# Antibody substitutions against RNA polymerase subunit omega

The target was the omega subunit of bacterial DNA-directed RNA polymerase: MKFRSRTEITKKIPNKYDAVMAISNRVKMLVDGKRRLIEEFDENYVKIAMEEIASGALEVEITDKEK

The starting antibody Fv, numbered sequentially along each chain, was: VH: EVQLVQSGAEVKKPGSSVKVSCKASGGSISYNLINWVRQAPGQGLEWMGGIFAVLELENYAQKFQGRVTITADESTSTAYMELSSLRSEDTAVYFCARMDFALGLALGIWGQGTMVTVSS VL: QSVLTQPPSASGTPGLRVTISCSGSSSFMGRNNINWYQHLPGTAPKLLIHSNSNRPSGVPDRFSGSKSGTSASLAISGLQSEDEADYYCAAFERSTLKTVFGGGTKLTVL

Co-folded model of the target and the binder:
Amino acid sequence: MKFRSRTEITKKIPNKYDAVMAISNRVKMLVDGKRRLIEEFDENYVKIAMEEIASGALEVEITDKEK
Amino acid sequence: EVQLVQSGAEVKKPGSSVKVSCKASGGSISYNLINWVRQAPGQGLEWMGGIFAVLELENYAQKFQGRVTITADESTSTAYMELSSLRSEDTAVYFCARMDFALGLALGIWGQGTMVTVSS
Amino acid sequence: QSVLTQPPSASGTPGLRVTISCSGSSSFMGRNNINWYQHLPGTAPKLLIHSNSNRPSGVPDRFSGSKSGTSASLAISGLQSEDEADYYCAAFERSTLKTVFGGGTKLTVL
């Protein structure tokens, strides 16, 4: 998977703290077996999560609570 | 399996600086938060700061703000922690650790530790 | 003082159950998950419990964690002599991206 999302992540989520948490939340979903929202596969779920956010395939809601 | 391998023990004089390296073998550091944690003799674990290289994000404990610099070289999969203006109370074992997004950002993989001794 | 407070020591009898507590303000504990680390001096710390109650692969099921209100607990059943170690609760504080450690608990197995 080609990673184009580094700068596109910050366009989608300007607050880098929120970006870390959005990535964390999505990685948890992928580990729990949720389907990828992009066609490419990578063993690194962080790369998948970042591409899903950057491409807009994943709609992100910001939360300050971890459960 | 990914391992974090740290540089060797160091003996330093007060007022000098130390730079400890942390190399990830079997994986990349770009997409993981790398943290630095120390333990002084007779003390508990103390978080110093961390870096998420892919987002160019660095974060430091207030206690160390201004004395610690954490960097990463993604091409060599190596993180660094530099602590300046060393004092005797900075004598400690310094650990790097990788936060794992799959483990709720817990510190899942730890380096072996680097002893830094500050003495006059 | 410490954001996360632990008793400085605990003891248990082989084969029995021991618990180690970790407390914080209700706002901190409500907003953040608690992790637990085992630390044998001279070695690197080892993750035992993440996200309040989850065991990573390779951690025996006699270790369990829970969180309720202002407190989290690590429980060790079937206590063994090799469980004698320092135990730290910790949290990754989501609002600041900082890791907070409790003061640690030295567990003695008698």
């Amino acid at each position: 998977m080609k990673f184009r999302s580094r700068t596109e992540i910050t366009k989608k989520i300007p607050n880098k703290y929120d970006a870390v948490m959005a990535i964390s939340n999505r990685v948890k979903m992928l580990v729990d077996g949720k389907r990828r929202l992009i066609e490419e596969f990578d063993e690194n779920y962080v790369k998948i999560a970042m591409e899903e956010i950057a491409s807009g395939a994943l709609e992100v809601e910001i939360t300050d609570k971890e459960k | 399996e990914v391992q974090l391998v740290q540089s060797g023990a160091e003996v330093k004089k007060p007022g000098s600086s130390v730079k400890v390296s942390c190399k990830a073998s079997g994986g990349s550091i770009s997409y993981n938060l790398i943290n630095w944690v120390r333990q002084a003799p007779g003390q508990g674990l103390e978080w110093m700061g961390g870096i998420f290289a892919v987002l160019e994000l660095e974060n430091y404990a207030q206690k160390f703000q201004g004395r610690v610099t954490i960097t990463a070289d993604e091409s060599t999969s190596t993180a660094y922690m530099e602590l300046s203006s060393l004092r005797s109370e900075d004598t400690a074992v310094y650990f790097c650790a990788r936060m794992d997004f799959a483990l709720g950002l817990a510190l899942g993989i730890w380096g072996q530790g680097t002893m830094v001794t500050v003495s006059s | 003082q410490s954001v996360l407070t632990q008793p400085p020591s605990a003891s248990g009898t082989p084969g029995l159950r021991v618990t180690i507590s970790c407390s914080g303000s209700s706002s901190f504990m409500g907003r953040n998950n608690i992790n637990w680390y085992q630390h044998l001096p001279g070695t690197a710390p080892k993750l035992l419990i993440h996200s309040n109650s989850n065991r990573p692969s390779g951690v025996p099921d006699r270790f369990s964690g829970s969180k309720s209100g202002t407190s989290a607990s690590l429980a060790i059943s079937g206590l063994q002599s090799e469980d004698e170690a320092d135990y730290y609760c910790a949290a990754f504080e989501r609002s600041t991206l900082k890791t907070v450690f409790g003061g640690g608990t030295k567990l003695t197995v008698l």

All structures and binding changes here came from computation, not experiment.

## Mutant 1

Think of heavy-chain F52->I and L55->Q as a large predicted downgrade from the starting design. In CDR-H2, F52 had rested on target V20, while L55 had met target I9 and made a backbone hydrogen bond to K16. Isoleucine found no lasting partner and glutamine only grazed target R6, so lost hydrophobic contact probably contributed.

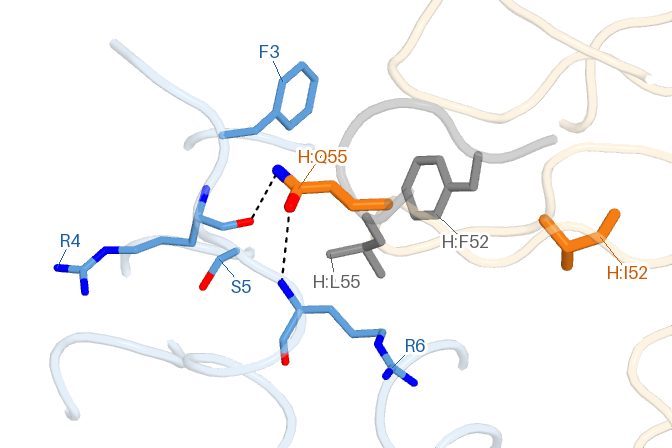
Heavy-chain L55->Q and F52->I near target F3 and R6, with old side chains gray, new ones orange and target residues blue. Only one of the repeated predictions is pictured each time, with dashes for its possible hydrogen bonds; the text goes by what most predictions agree on, which may be fewer bonds.

## Mutant 2

Carrying heavy-chain V54->P and light-chain R94->T, the binder formed a weaker predicted interaction than the incumbent, still the starting design. Proline kept target M50 but lost F3 and the backbone hydrogen bond to R6. In CDR-L3, threonine kept target M21 but lost E66, a natural partner for arginine.

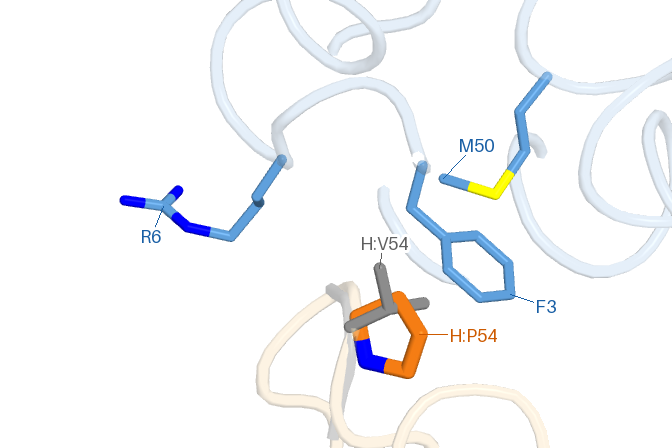
Heavy-chain V54->P beside target F3, R6 and M50.

## Mutant 3

The prediction placed heavy-chain Y31->Q with V54->P above the incumbent, and both were carried forward. In CDR-H1, tyrosine had covered target F3, V46, K47 and M50; glutamine met N44 instead. Proline now lay against target F3, V46 and M50, and heavy-chain L55 gained target A19. Removing the bulky ring may have let CDR-H2 settle in, though neither substitution was tested alone.

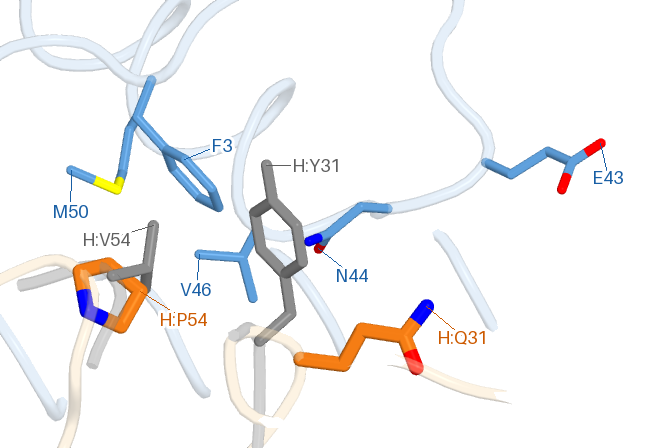
Heavy-chain Y31->Q and V54->P among target F3, N44, V46 and M50.

## Mutant 4

With heavy-chain L55->K and F101->I, binding was predicted to be much poorer. L55 had nestled among target R6, I9, A19, V20 and I23, and F101 in CDR-H3 had covered target S24 and V27. The mutant could not be placed reliably, but lysine would plausibly suffer in a mostly nonpolar pocket bordered by arginine.

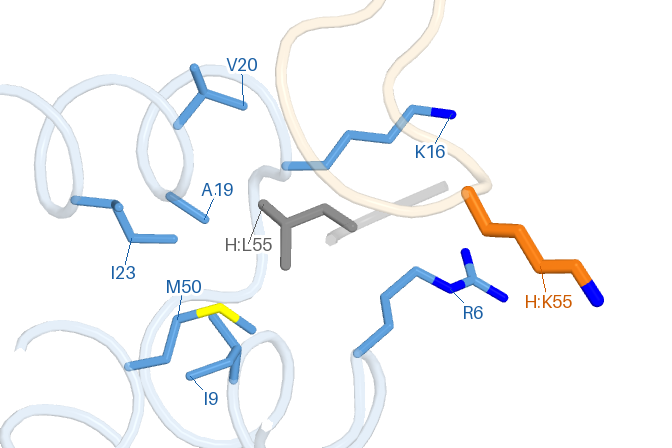
Heavy-chain L55->K, laid onto the earlier pose, near target R6, I9 and V20.

## Mutant 5

When the binder took on heavy-chain S30->Q and F101->L, its predicted engagement was impaired. Serine had touched target F3 and hydrogen-bonded to N44; the longer glutamine only brushed F3. Leucine retained target S24 and V27, adding a backbone hydrogen bond to S24, but heavy-chain L57 lost target Y17 and light-chain L97 lost target M21.

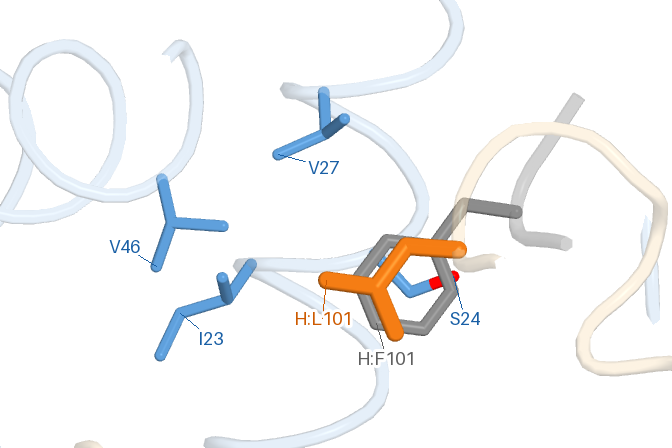
Heavy-chain F101->L beside target S24 and V27.

## Mutant 6

Heavy-chain L55->G with L57->F amounted to a large predicted downgrade. Glycine had no side chain to fill the leucine's pocket. Phenylalanine gave up target Y17, kept K16 and reached R6, I9 and V20, apparently an inadequate replacement. Heavy-chain E56 also traded its salt bridge with target R6 for a backbone hydrogen bond.

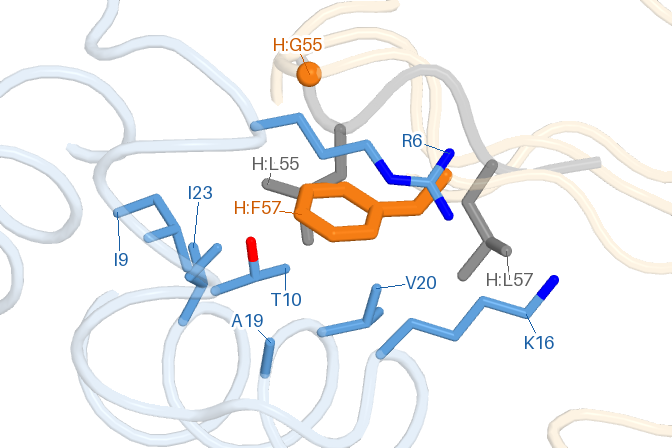
Heavy-chain L57->F and L55->G near target R6, I9, K16 and V20.

## Mutant 7

Carrying heavy-chain F101->L and light-chain R94->I, the binder was modelled as binding far more weakly than the incumbent. Leucine again held target S24 and V27, with the same distant losses at target Y17 and M21. Isoleucine kept target M21 but not E66, suggesting that a hydrophobic side chain did only half of arginine's job.

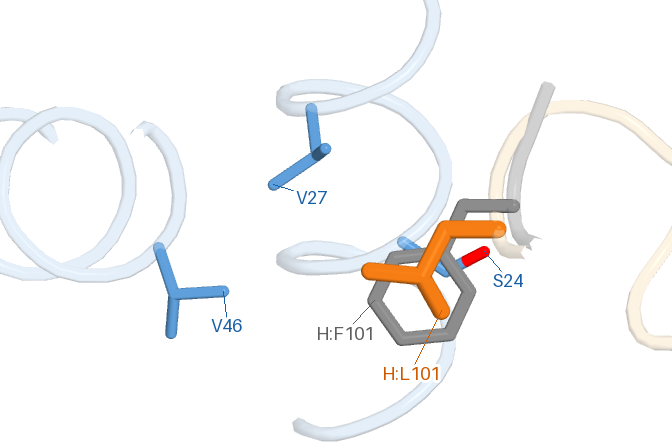
Heavy-chain F101->L with target S24, V27 and V46.

## Mutant 8

Heavy-chain S30->A with L55->I was predicted to fall far below the incumbent. Alanine, lacking a hydroxyl, lost target N44 and F3. Isoleucine kept target I9 and V20 and gained K16, but lost R6, A19 and I23. Since it is leucine's isomer, shape seemed to matter alongside hydrophobicity.

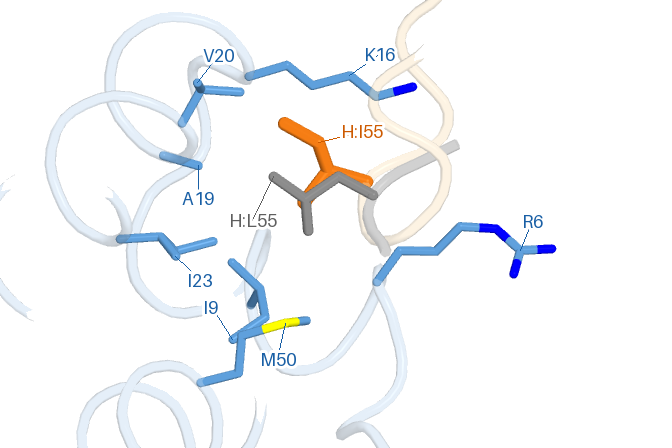
Heavy-chain L55->I among target I9, K16, V20 and I23.

## Mutant 9

With heavy-chain S30->I and P54->L, binding was expected to be poorer. Isoleucine kept neither of serine's contacts, and leucine held target F3 and M50 but lost V46. Heavy-chain Q31 also left target N44, so the compact serine and rigid proline may have positioned their neighbours.

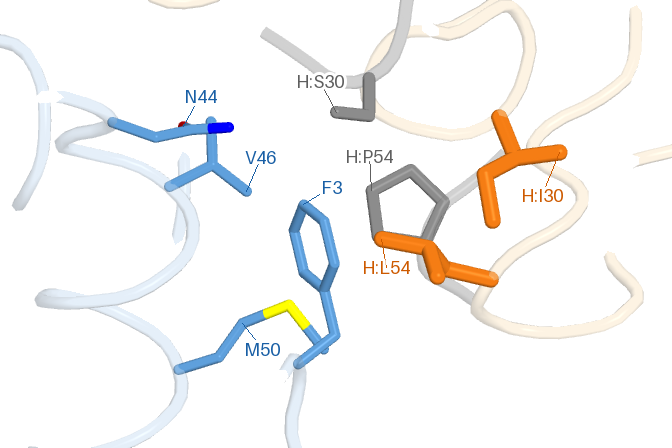
Heavy-chain P54->L and S30->I near target F3, N44, V46 and M50.

## Mutant 10

On taking heavy-chain L33->I and L55->T, the binder's predicted engagement was severely impaired. Position 33 lost only a glancing contact with target V20. Threonine, shorter and more polar than leucine, retained just V20 of the pocket, while heavy-chain S30 and P54 both slipped off target F3.

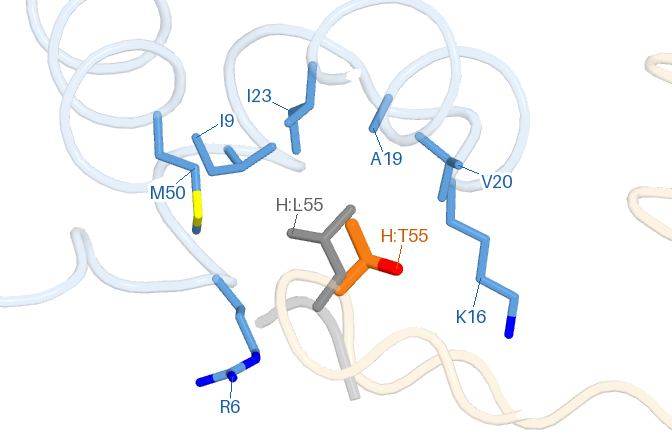
Heavy-chain L55->T with target I9, A19, V20 and I23.

## Mutant 11

Think of light-chain S27->Q and T96->N as a predicted upgrade; both joined the incumbent. Position 27 in CDR-L1 had no lasting target contact before or after, and position 96 merely skimmed target Y17 throughout. The contacts did not explain the gain.

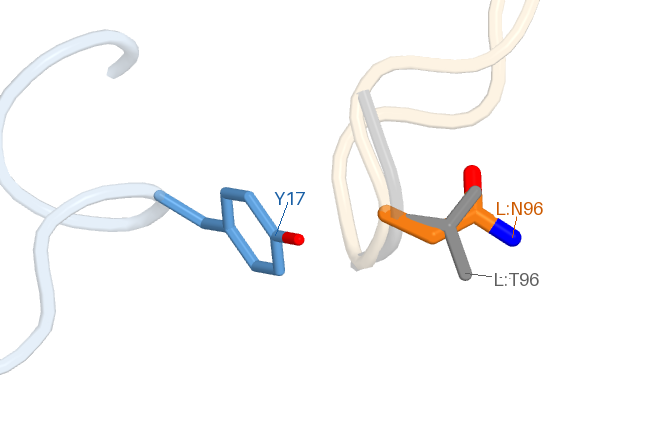
Light-chain T96->N beside target Y17.

## Mutant 12

Carrying heavy-chain A53->S and light-chain N32->K, the binder formed a stronger predicted interaction, and this became the incumbent. Neither original residue had steadily contacted the target, nor did the new serine. Lysine, however, formed a salt bridge with target E66, a plausible but unisolated source of the gain. Heavy-chain A102 also gained target K28, while heavy-chain L105 lost target M21.

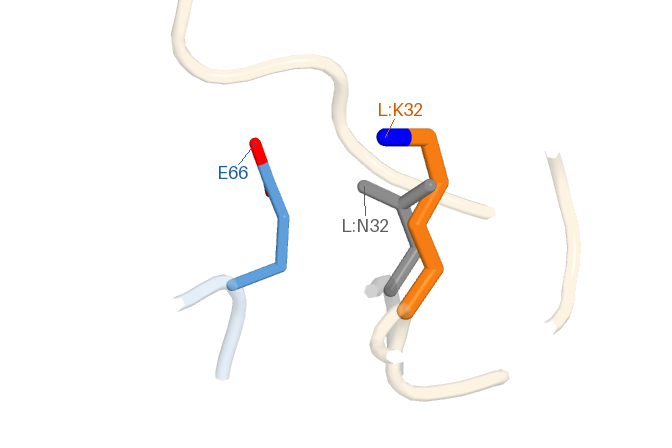
Light-chain N32->K beside target E66.

## Mutant 13

The prediction put heavy-chain L55->M with light-chain K32->N about level with the incumbent, which was retained. Flexible, nonpolar methionine preserved leucine's contacts except target A19. Reverting to asparagine removed the salt bridge to target E66, so either that bridge was dispensable or other changes offset its loss.

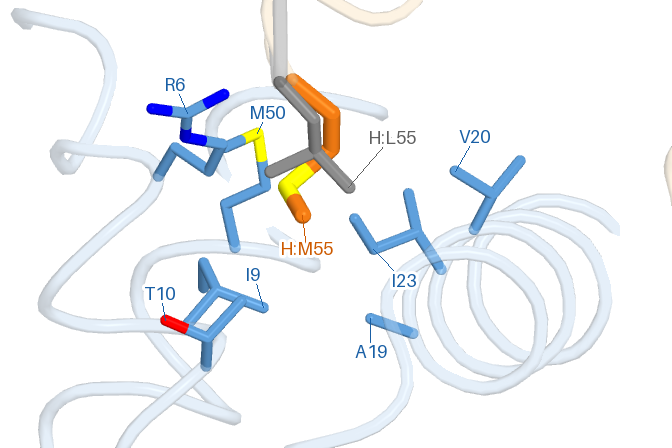
Heavy-chain L55->M among target R6, I9, V20 and I23.

## Mutant 14

With heavy-chain L57->Y and A102->M, binding was predicted to be poorer. Methionine met the same target K28 and V31 as alanine. Tyrosine, like phenylalanine earlier, left target Y17 for R6 and V20, and heavy-chain L55 lost target A19 and V20. The ring may have crowded that leucine.

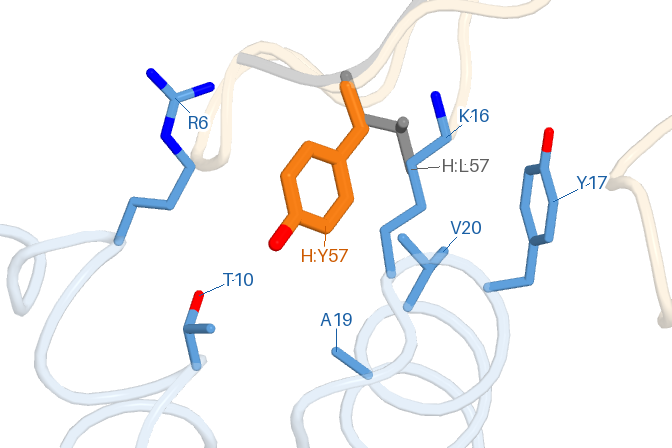
Heavy-chain L57->Y near target R6, K16, Y17 and V20.

## Mutant 15

When the binder took on heavy-chain Q31->Y and light-chain R94->T, its predicted engagement dropped sharply. The restored tyrosine exchanged target N44 for F3, and heavy-chain F52 and P54 both lost target V46, consistent with the ring obstructing CDR-H2. Threonine again kept target M21 but lost E66.

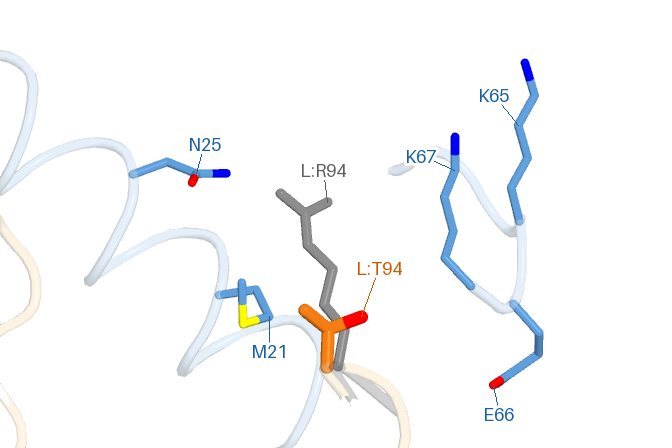
Light-chain R94->T near target M21 and E66.

## Mutant 16

Heavy-chain S30->G with light-chain S95->D counted as a large predicted downgrade. Glycine lost serine's hold on target F3 and N44. Aspartate, like the serine it replaced, only grazed target Y17, but neighbouring light-chain R94 lost target E66, perhaps because the added negative charge diverted it.

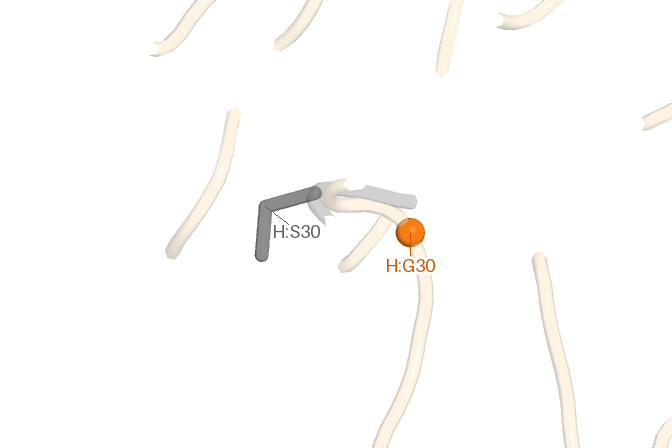
Heavy-chain S30->G, with no target residue near enough to be drawn.

## Mutant 17

Carrying heavy-chain L57->M and N59->D, the binder roughly matched the incumbent in predicted binding and did not replace it. Methionine kept target K16 and Y17 and added V20. Aspartate kept asparagine's contact with target Y17 and added a hydrogen bond, without an evident net benefit.

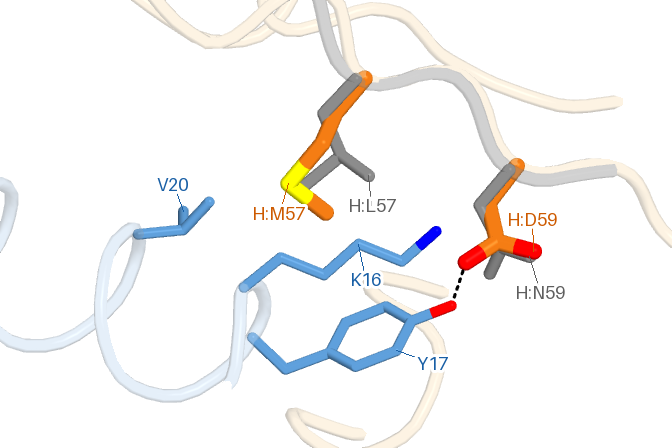
Heavy-chain L57->M and N59->D near target K16, Y17 and V20.

## What the target wants

The best design was mutant 12, with a confidently modelled interface and far better predicted binding than the start. It carried heavy-chain Y31->Q, A53->S and V54->P, and light-chain S27->Q, N32->K and T96->N.

Its sequence was: VH: EVQLVQSGAEVKKPGSSVKVSCKASGGSISQNLINWVRQAPGQGLEWMGGIFSPLELENYAQKFQGRVTITADESTSTAYMELSSLRSEDTAVYFCARMDFALGLALGIWGQGTMVTVSS VL: QSVLTQPPSASGTPGLRVTISCSGSSQFMGRKNINWYQHLPGTAPKLLIHSNSNRPSGVPDRFSGSKSGTSASLAISGLQSEDEADYYCAAFERSNLKTVFGGGTKLTVL

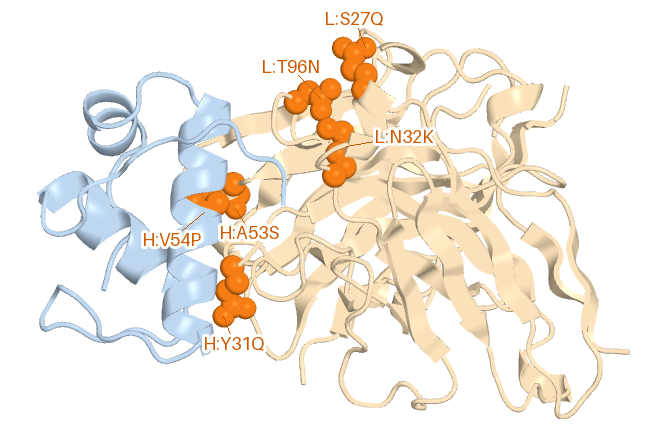
The final complex, target pale blue and binder pale orange, with side chains that differ from the start as orange spheres.

Because substitutions came in pairs, each positional preference is an inference. The predictions favored a hydrophobic centre, with leucine or methionine at heavy-chain 55 against target I9, V20 and I23. Around it they favored heavy-chain F52 on target V20, I23 and V46, heavy-chain P54 on target F3, V46 and M50, and heavy-chain F101 on target S24 and V27. Leucine or methionine at heavy-chain 57 suited target K16 and Y17.

At the edges, the predictions favored polar partners: heavy-chain S30 and Q31 for target N44, and light-chain R94 for target E66, with light-chain K32 a less certain help. They disfavored charged, polar, tiny or beta-branched residues at heavy-chain 55, aromatic rings at heavy-chain 57, and every replacement tried for heavy-chain S30, F101 or light-chain R94.